Student: The site on this ribonuclease H, from the Bacteroidota/Chlorobiota group, mixes oily and aromatic side chains with charged and polar ones across helices and strands. How does a nanobody bury the former without leaving the latter short of hydrogen-bond partners?

The target is: MGDKLEAYTDGTSLGNPGPGAFSIILIYERAPIVLSRAFRKTTNNRMELMAVVETLNFCKNNNIKYVKIYTDSQLVAKAINEGWLERWNRNGWKTSAKQNVMNIDLWKQFLHYRNFVQPEILWVPGHSGNTYNEKADKIAKQKAKEDAIEIDYGFEQEHISFFD

The starting nanobody is: EVQLQASGGGFVQPGGSLRLSCAASGSTISGRDVGWFRQAPGKEREFVSAIVDYPRETSYYADSVKGRFTISRDNSKNTVYLQMNSLRAEDTATYYCAPFSPIGGYPYDLYWGQGTQVTVSS

Structure prediction before any mutation:
């Protein structure tokens, strides 16, 4: 019963950059599974994207070939659904304004996982009354406050910008 | 259902060697990112080693085990190995293998299966 995986994702930070976290609520088999992780110094956009990438990692590890992912990040949804990601990959990761795309490490990991898992990315407005989207937000905020001790190596070791 | 199962622990004298195995069931180990972690009594679980597939197969080691431990993958046996040489009493722990995420580090709680006990004692 219910063999399609659905994932409700959220990312947040308590500064930008600052302590941050993501959360993923997976509607999988009998009961929802919650995945969440916090980092001592990261950005909101990194956490939003990391939640999506980690959802695909979960799917790969569990032989799940298709997943529906709900995000309130317009950047993530547009980059994936409107062909921006493919264009960036071909052009050396440059925006139309000839600036470096942010978070290239996470985008490259997304493209790698997409060889194994086919995601359907659905944008939802933030604070829309969707119970799972609101639960994901609460979990991420609490995790960022309580457990933000891990290092976001892609941000801290190669950080040259403070905004996404 | 895909699971990673650690095995090969045992009792060994200081300076000895032991090889742990991480066997995948239900899917192939090929192309998987796999990490070894350990937990001694009264301590937090800590990273030991990982083998990561993308962009190219790369092995990572905690500073405390560099030069003594070697991680490897054998696709024909569907297994990741952790060769542990020059073992010390401080290596005594329950060892776990789990899916590894190169961008996030530690596995989620749902991935912790049964570990294998390594005891280094005279």
């Amino acid at each position: 019963m219910g063999d399609k995986l659905e994932a409700y994702t959220d990312g947040t930070s308590l500064g930008n950059p600052g302590p941050g976290a993501f959360s993923i609520i997976l509607i999988y088999e009998r009961a929802p599974i919650v995945l969440s992780r916090a980092f001592r110094k990261t950005t909101n956009n990194r956490m939003e994207l990391m939640a999506v990438v980690e959802t695909l990692n979960f799917c790969k590890n569990n032989n799940i070939k298709y997943v529906k992912i709900y995000t309130d990040s317009q950047l993530v949804a547009k980059a994936i659904n409107e062909g921006w990601l493919e264009r960036w990959n071909r052009n050396g990761w440059k925006t139309s304004a000839k600036q470096n795309v942010m978070n290239i490490d996470l985008w490259k990991q997304f493209l790698h996982y997409r060889n194994f898992v086919q995601p359907e990315i659905l944008w939802v407005p933030g604070h829309s009354g969707n119970t799972y989207n609101e639960k994901a937000d609460k979990i991420a905020k609490q995790k960022a406050k309580e457990d933000a001790i891990e290092i976001d190596y892609g941000f801290e070791q190669e950080h040259i910008s403070f905004f996404d | 259902e895909v699971q990673l199962q650690a095995s090969g622990g045992g009792f060994v004298q200081p300076g000895g060697s032991l090889r742990l195995s991480c066997a995948a069931s239900g899917s192939t180990i090929s192309g998987r990112d796999v990490g070894w972690f350990r937990q001694a009594p009264g301590k937090e679980r800590e990273f030991v080693s990982a083998i990561v597939d993308y962009p190219r197969e790369t092995s990572y080691y905690a500073d405390s085990v560099k030069g003594r431990f070697t991680i490897s993958r054998d696709n024909s046996k569907n297994t990741v190995y952790l060769q542990m040489n020059s073992l010390r009493a401080e290596d005594t722990a329950t060892y776990y293998c789990a899916p590894f995420s190169p961008i996030g580090g530690y596995p989620y709680d749902l991935y912790w299966g049964q570990g294998t006990q390594v005891t280094v004692s005279s």

Tutor: We can follow mutations round by round, comparing each with the baseline, the best design so far. All structures and binding effects here are computed estimates, untested by experiment. Numbering runs sequentially along each chain, without an antibody scheme.

Student: What does G31N do, in CDR1?

Tutor: It ranks better and becomes the baseline. The binder's Gly31 offers only a backbone hydrogen bond to target Lys60. Asn31 keeps that bond and rests against target Phe116, so the gain plausibly comes from covering a ring that glycine has no side chain to reach.

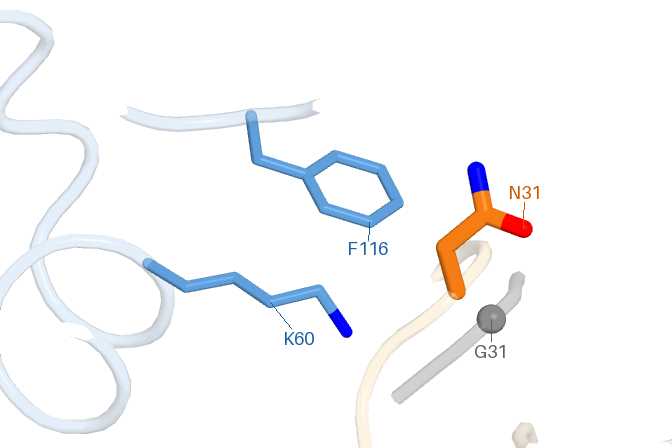
G31N is shown beside target Lys60 and Phe116, with the old residue gray, the new one orange and the target's residues blue. Throughout, dashed lines are the polar contacts of just the one model drawn; the discussion ignores those that don't recur across predictions.

Student: And S27N, in the same loop?

Tutor: Predicted binding is essentially unchanged, so the baseline stays. The binder's Ser27 has no consistent partner, and Asn27 only grazes target Asn61, Asn62 and Asn63. Amides can pair through hydrogen bonds, but none shows up here.

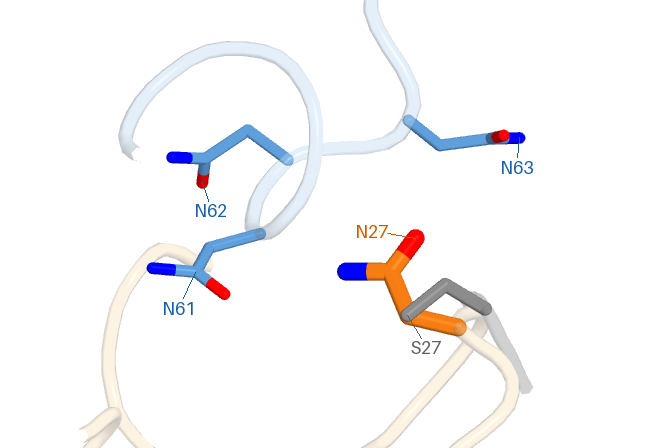
S27N is shown with target Asn61, Asn62 and Asn63.

Student: How about R32L+Y54K+F100L, spanning all three CDRs?

Tutor: That ranks far worse and is dropped. In the baseline, binder Arg32 lies against target Asn61 and hydrogen-bonds to its backbone, while binder Tyr54 and Phe100 meet target His112 and Phe162, respectively. The variant cannot be placed reliably on the target. Losing aromatic packing and a hydrogen-bond donor could explain this, but no single mutation can be blamed.

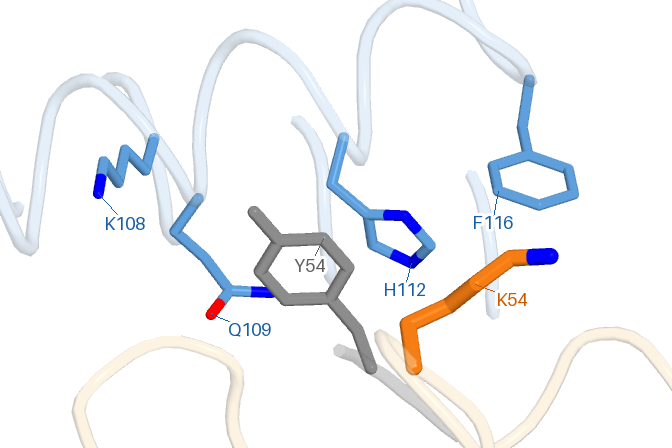
Y54K is laid onto the earlier design's pose, near target Lys108, Gln109, His112 and Phe116.

Student: What happens with P99G alone?

Tutor: Predicted binding is much weaker, so proline stays. Pro99, early in the binder's CDR3, sits against target Asn61, and with glycine no dependable binding arrangement emerges. Proline restricts the backbone whereas glycine frees it, so the ring may help hold the loop in shape.

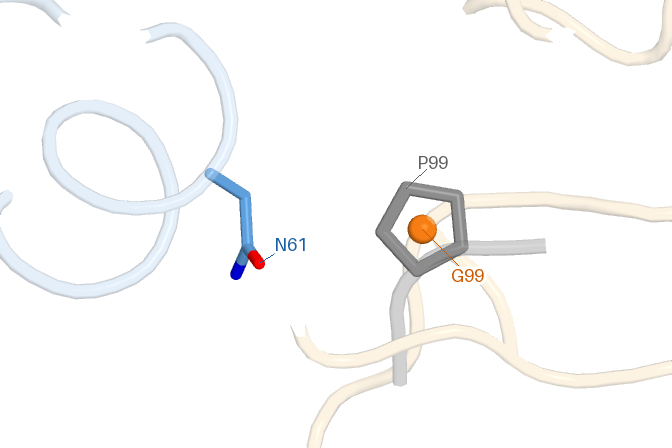
P99G is shown next to target Asn61.

Student: Further along CDR3, what about Y108W?

Tutor: It is predicted to boost binding and joins the baseline. The binder's Tyr108 contacts target Leu35 and Arg37 and hydrogen-bonds to target Glu54. Trp108 gives up that bond but spreads over the target's strand residues Phe22, Leu35, Ser36 and Arg37. The broader ring's coverage seems to be worth more than the hydroxyl's bond.

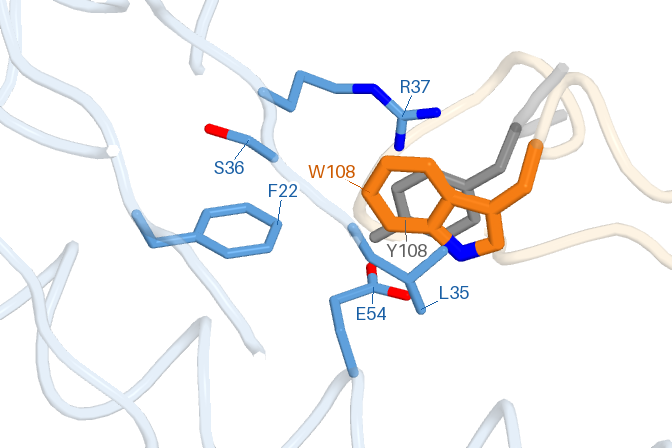
Y108W is shown among target Phe22, Leu35, Ser36, Arg37 and Glu54.

Student: How does P102M+G105A+Y106F fare, all in CDR3?

Tutor: It ranks far worse, leaving the baseline in place. Beforehand, binder Pro102 brushes target Gln109, Tyr113 and Phe163, and binder Gly105 brushes target Phe162. The binder's Tyr106 leans on that same Phe162 and makes a backbone hydrogen bond to target Arg37. Phenylalanine could in principle keep both interactions, so an altered loop shape is a possibility, but there is no trustworthy model of the new complex to check.

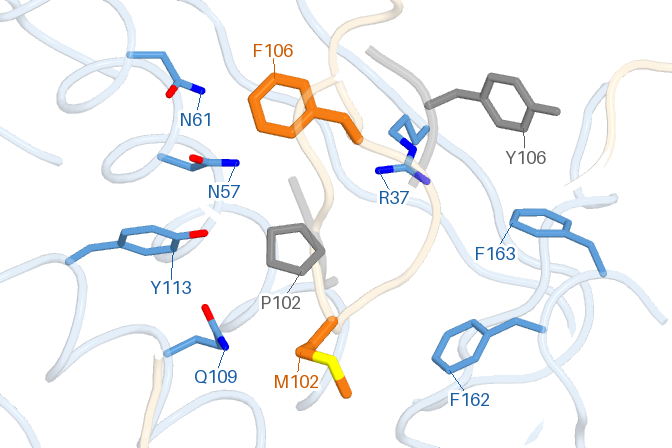
Y106F and P102M are shown with target residues including Arg37, Gln109, Tyr113, Phe162 and Phe163.

Student: And Y54R+Y106T+L110S?

Tutor: This set is predicted to diminish binding sharply and is not kept. The binder's Tyr54, Tyr106 and Leu110 cover target His112, Phe162 and Phe58, respectively, while the variant's position is uncertain. Each mutation trades a good partner for a ring for something charged or small and polar, which may strip away too much packing.

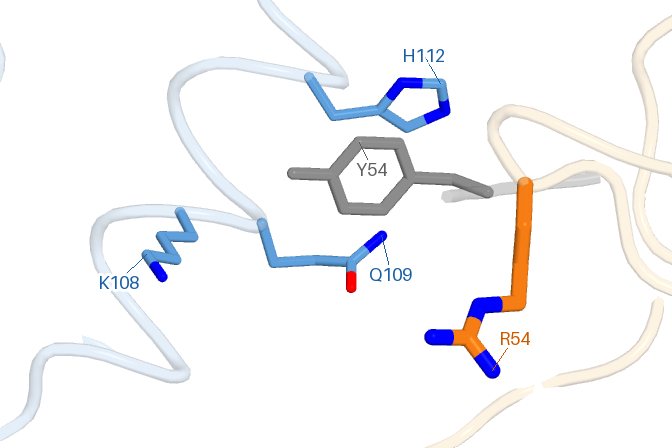
Y54R is superimposed on the earlier design's pose, beside target Lys108, Gln109 and His112.

Student: What comes of P102K+G105A+Y111N?

Tutor: Predicted binding is far weaker, and the baseline holds. The binder's Pro102 and Gly105 touch the target only lightly, but its Tyr111 lies against target Phe58 and hydrogen-bonds to target Asn62. The shorter asparagine may be unable to do both. With no reliable placement for the variant, though, the other mutations remain suspects too.

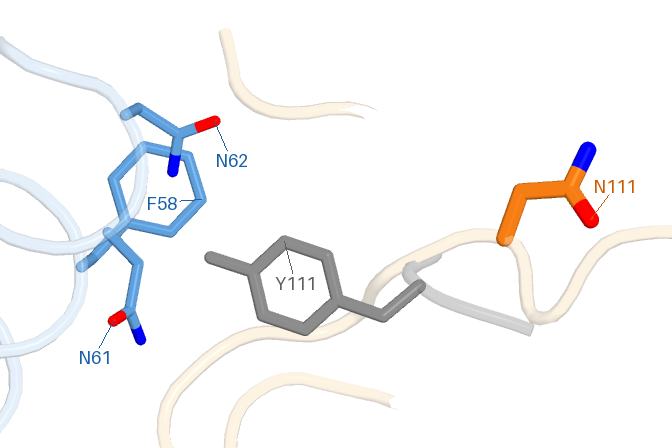
Y111N is laid onto the earlier design's pose, with target Phe58, Asn61 and Asn62.

Student: What about Y54R+S101V+G104A?

Tutor: It ranks far worse and is discarded. In the baseline, binder Tyr54 meets target His112, binder Ser101 hydrogen-bonds to target Glu54, and binder Gly104 skims target Arg37 and Glu54. The new contacts cannot be read with confidence. Valine has no hydroxyl for that carboxylate, which is one possible cost, and the loss of the tyrosine ring is another.

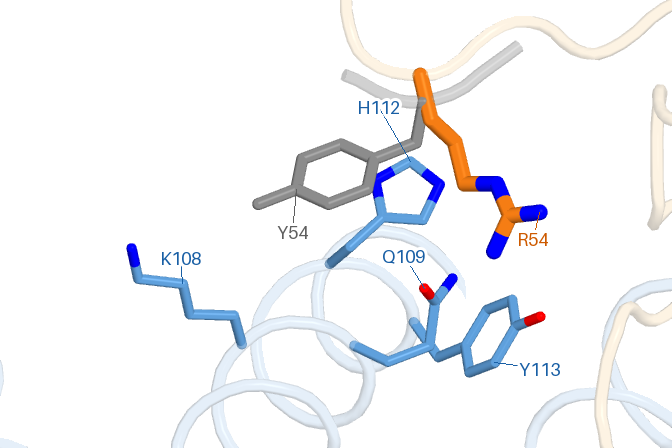
Y54R is placed on the earlier design's pose, near target Lys108, Gln109, His112 and Tyr113.

Student: What does P102I do by itself?

Tutor: It ranks worse, so the binder keeps Pro102. Proline lightly touches target Gln109, Tyr113 and Phe163, whereas isoleucine grazes only Gln109. Such faint contacts explain little, and proline's contribution may lie in shaping CDR3.

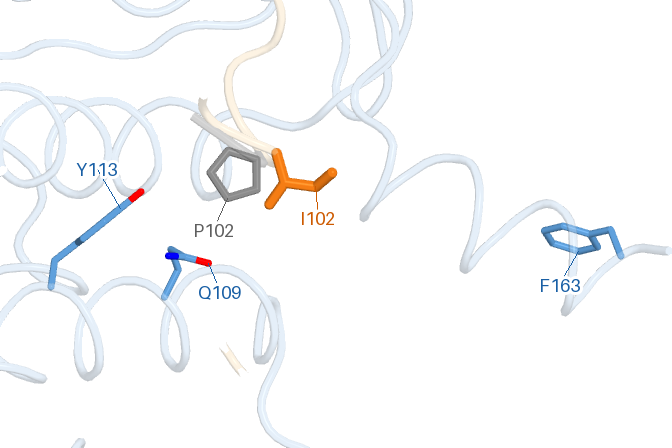
P102I is shown with target Gln109, Tyr113 and Phe163.

Student: How does the round with S27N+G104V+G105R go?

Tutor: Predicted binding is stronger, and all three enter the baseline. Where binder Gly104 hardly reaches the target, Val104 nestles against target Phe22, Arg37 and Glu54. Binder Arg105 lies along target Tyr153, replacing glycine's faint touch on target Phe162. Nearby, binder Ile103 shifts from target Val53 to Met50.

The binder's Asn27 merely brushes target Asn63, as serine does, so the CDR3 pair probably supplies the gain, although this round cannot separate the three. Even charged side chains have hydrocarbon stems that valine can rest on, and arginine often pairs well with aromatic rings.

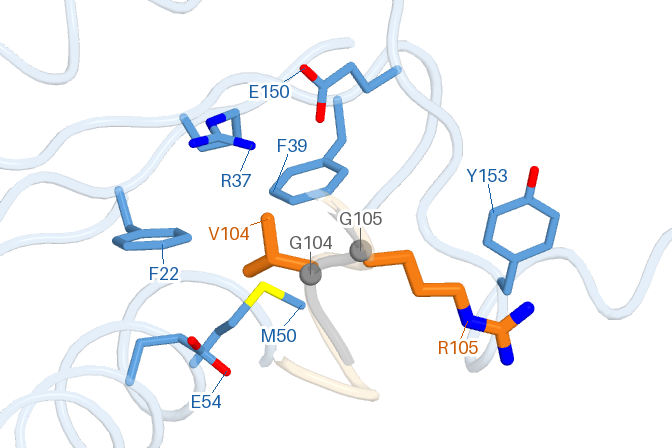
G104V and G105R are shown with target residues including Phe22, Arg37, Glu54 and Tyr153.

Student: And P99I+Y106L+Y111H?

Tutor: That combination ranks far worse and is set aside. Binder Ile99 still meets target Asn61. Binder Leu106 contacts target Arg37 and Glu150, but the backbone bond to Arg37 now comes from binder Pro107, and binder His111 loses tyrosine's bond to target Asn62. Elsewhere, binder Trp108 leaves target Phe22 and Ser36 for Phe58, and binder Asn31 leaves target Phe116. Such scattered changes suggest that the whole interface shifts.

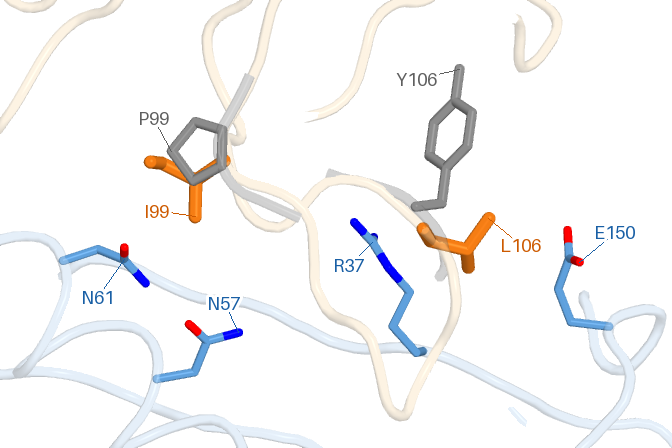
Y106L and P99I are shown with target Arg37, Asn57, Asn61 and Glu150.

Student: What does the charge reversal R32E do in CDR1?

Tutor: It ranks about the same, and the baseline keeps arginine. Binder Arg32 hydrogen-bonds to the backbone of target Asn61, while Glu32 forms a salt bridge with target Lys60 and rests on target Phe116. However, binder Asn31 loses its contacts with those same residues, so the gains and losses appear to cancel.

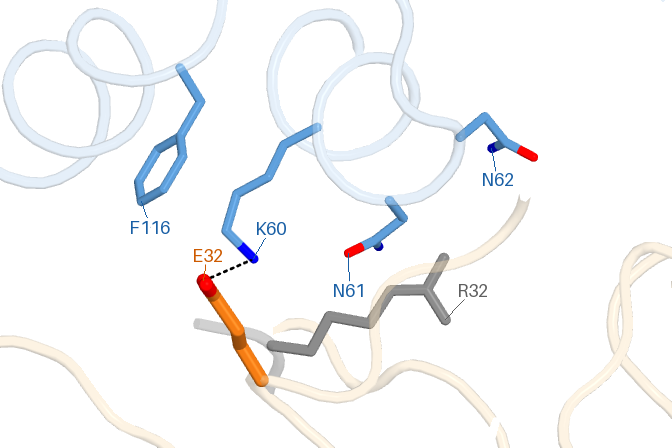
R32E is shown near target Lys60, Asn61, Asn62 and Phe116.

Student: How about N31G+I103V+V104G?

Tutor: Predicted binding is weaker, so none is adopted. Binder Gly31 keeps the backbone bond to target Lys60 but loses target Phe116, and binder Gly104 retains just a light touch on target Glu54. Binder Val103 still meets target Leu106 and Gln109 but exchanges Met50 for Glu54. Binder Trp108 also trades target Ser36 for Ile24 and Glu54. The result fits the loss of packing gained earlier, though each mutation's share is unknown.

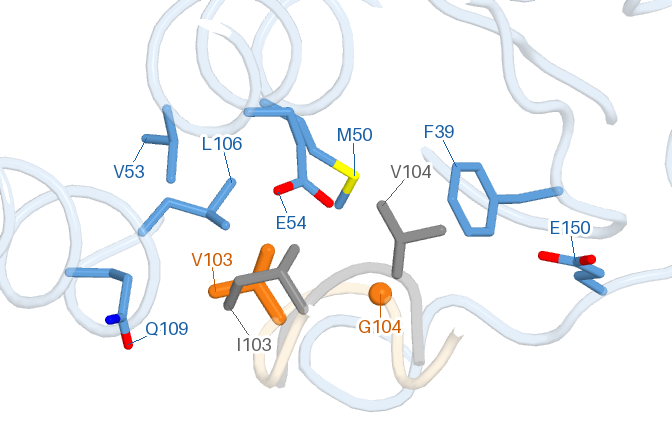
I103V and V104G are shown with target residues including Met50, Glu54, Leu106 and Gln109.

Student: What happens with R32E+V104Y+Y106W?

Tutor: It ranks worse, and the baseline stands. Binder Tyr104 keeps target Arg37, swaps Phe22 for Phe39 and hydrogen-bonds to target Glu54. The binder's Trp108 also bonds to that glutamate, while its Ser101 lets go. Binder Trp106 preserves the backbone bond to target Arg37. Binder Glu32 trades the bond to target Asn61 for contact with Phe116, without a salt bridge, and binder Asn31 loses target Lys60 and Phe116. The new bonds apparently fail to repay the displaced ones, perhaps because tyrosine is too bulky here.

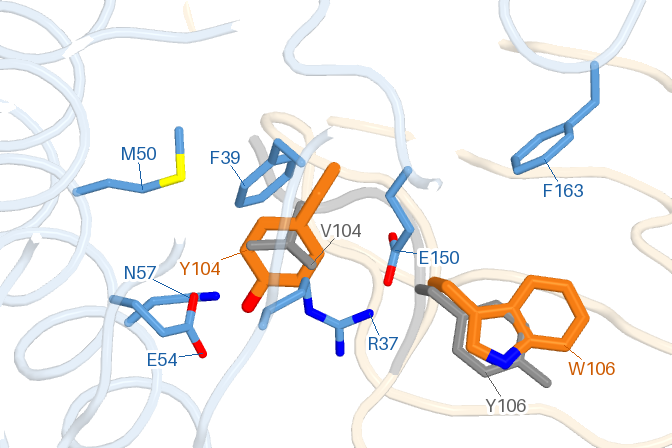
V104Y and Y106W are shown with target residues including Arg37, Phe39 and Glu54.

Student: And R105S?

Tutor: It is predicted to diminish binding, so arginine stays. Binder Arg105 lies against target Tyr153, whereas Ser105 only skims target Glu150. This lone mutation suggests that arginine's reach, its charge or both are useful beside that ring.

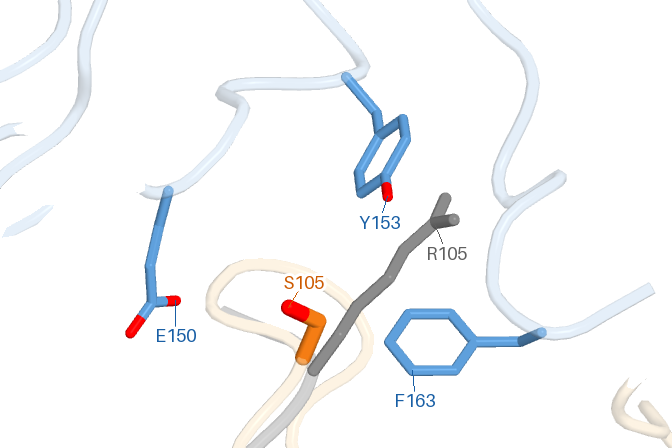
R105S is shown with target Glu150, Tyr153 and Phe163.

Student: Which design is best overall?

Tutor: The one carrying S27N+G31N+G104V+G105R+Y108W, which ranks far better than the start and has a confidently predicted interface.

Its sequence is: EVQLQASGGGFVQPGGSLRLSCAASGNTISNRDVGWFRQAPGKEREFVSAIVDYPRETSYYADSVKGRFTISRDNSKNTVYLQMNSLRAEDTATYYCAPFSPIVRYPWDLYWGQGTQVTVSS

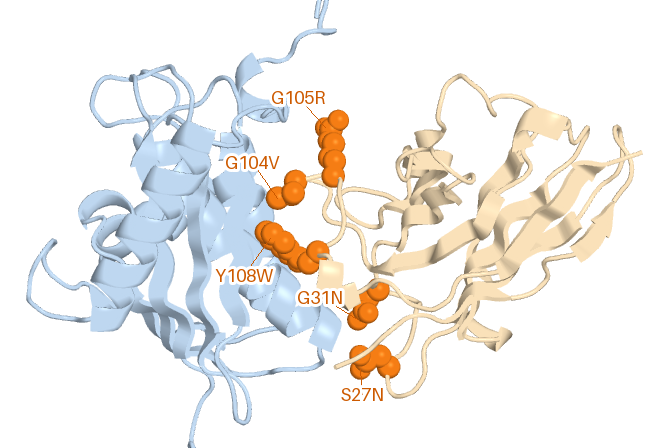
The whole final complex is shown with the target pale blue, the binder pale orange and the side chains that differ from the start as orange spheres.

Student: So what does this target want from a binder?

Tutor: The predictions favor added packing around a preserved set of hydrogen bonds, mostly from CDR3. That means a broad aromatic at binder position 108 over the target's strands, a compact hydrophobic residue at 104 against target Phe22, Arg37 and Glu54, and arginine at 105 beside target Tyr153. In CDR1, they favor Asn31 reaching target Phe116.

Other contacts are retained, though never examined singly. Binder Ile103 covers target Met50, Leu106 and Gln109, binder Leu110 covers target Phe58, and binder Tyr54 meets target His112. The binder's Arg32, Ser101, Tyr111 and Tyr106 backbone hydrogen-bond to target Asn61, Glu54, Asn62 and Arg37, respectively.

The predictions disfavor replacing the binder's Pro99 or Pro102, shortening its Arg105 to serine, or removing several established contacts at once. They also show no gain when a new salt bridge or hydrogen bond comes at the expense of a neighbor's contacts.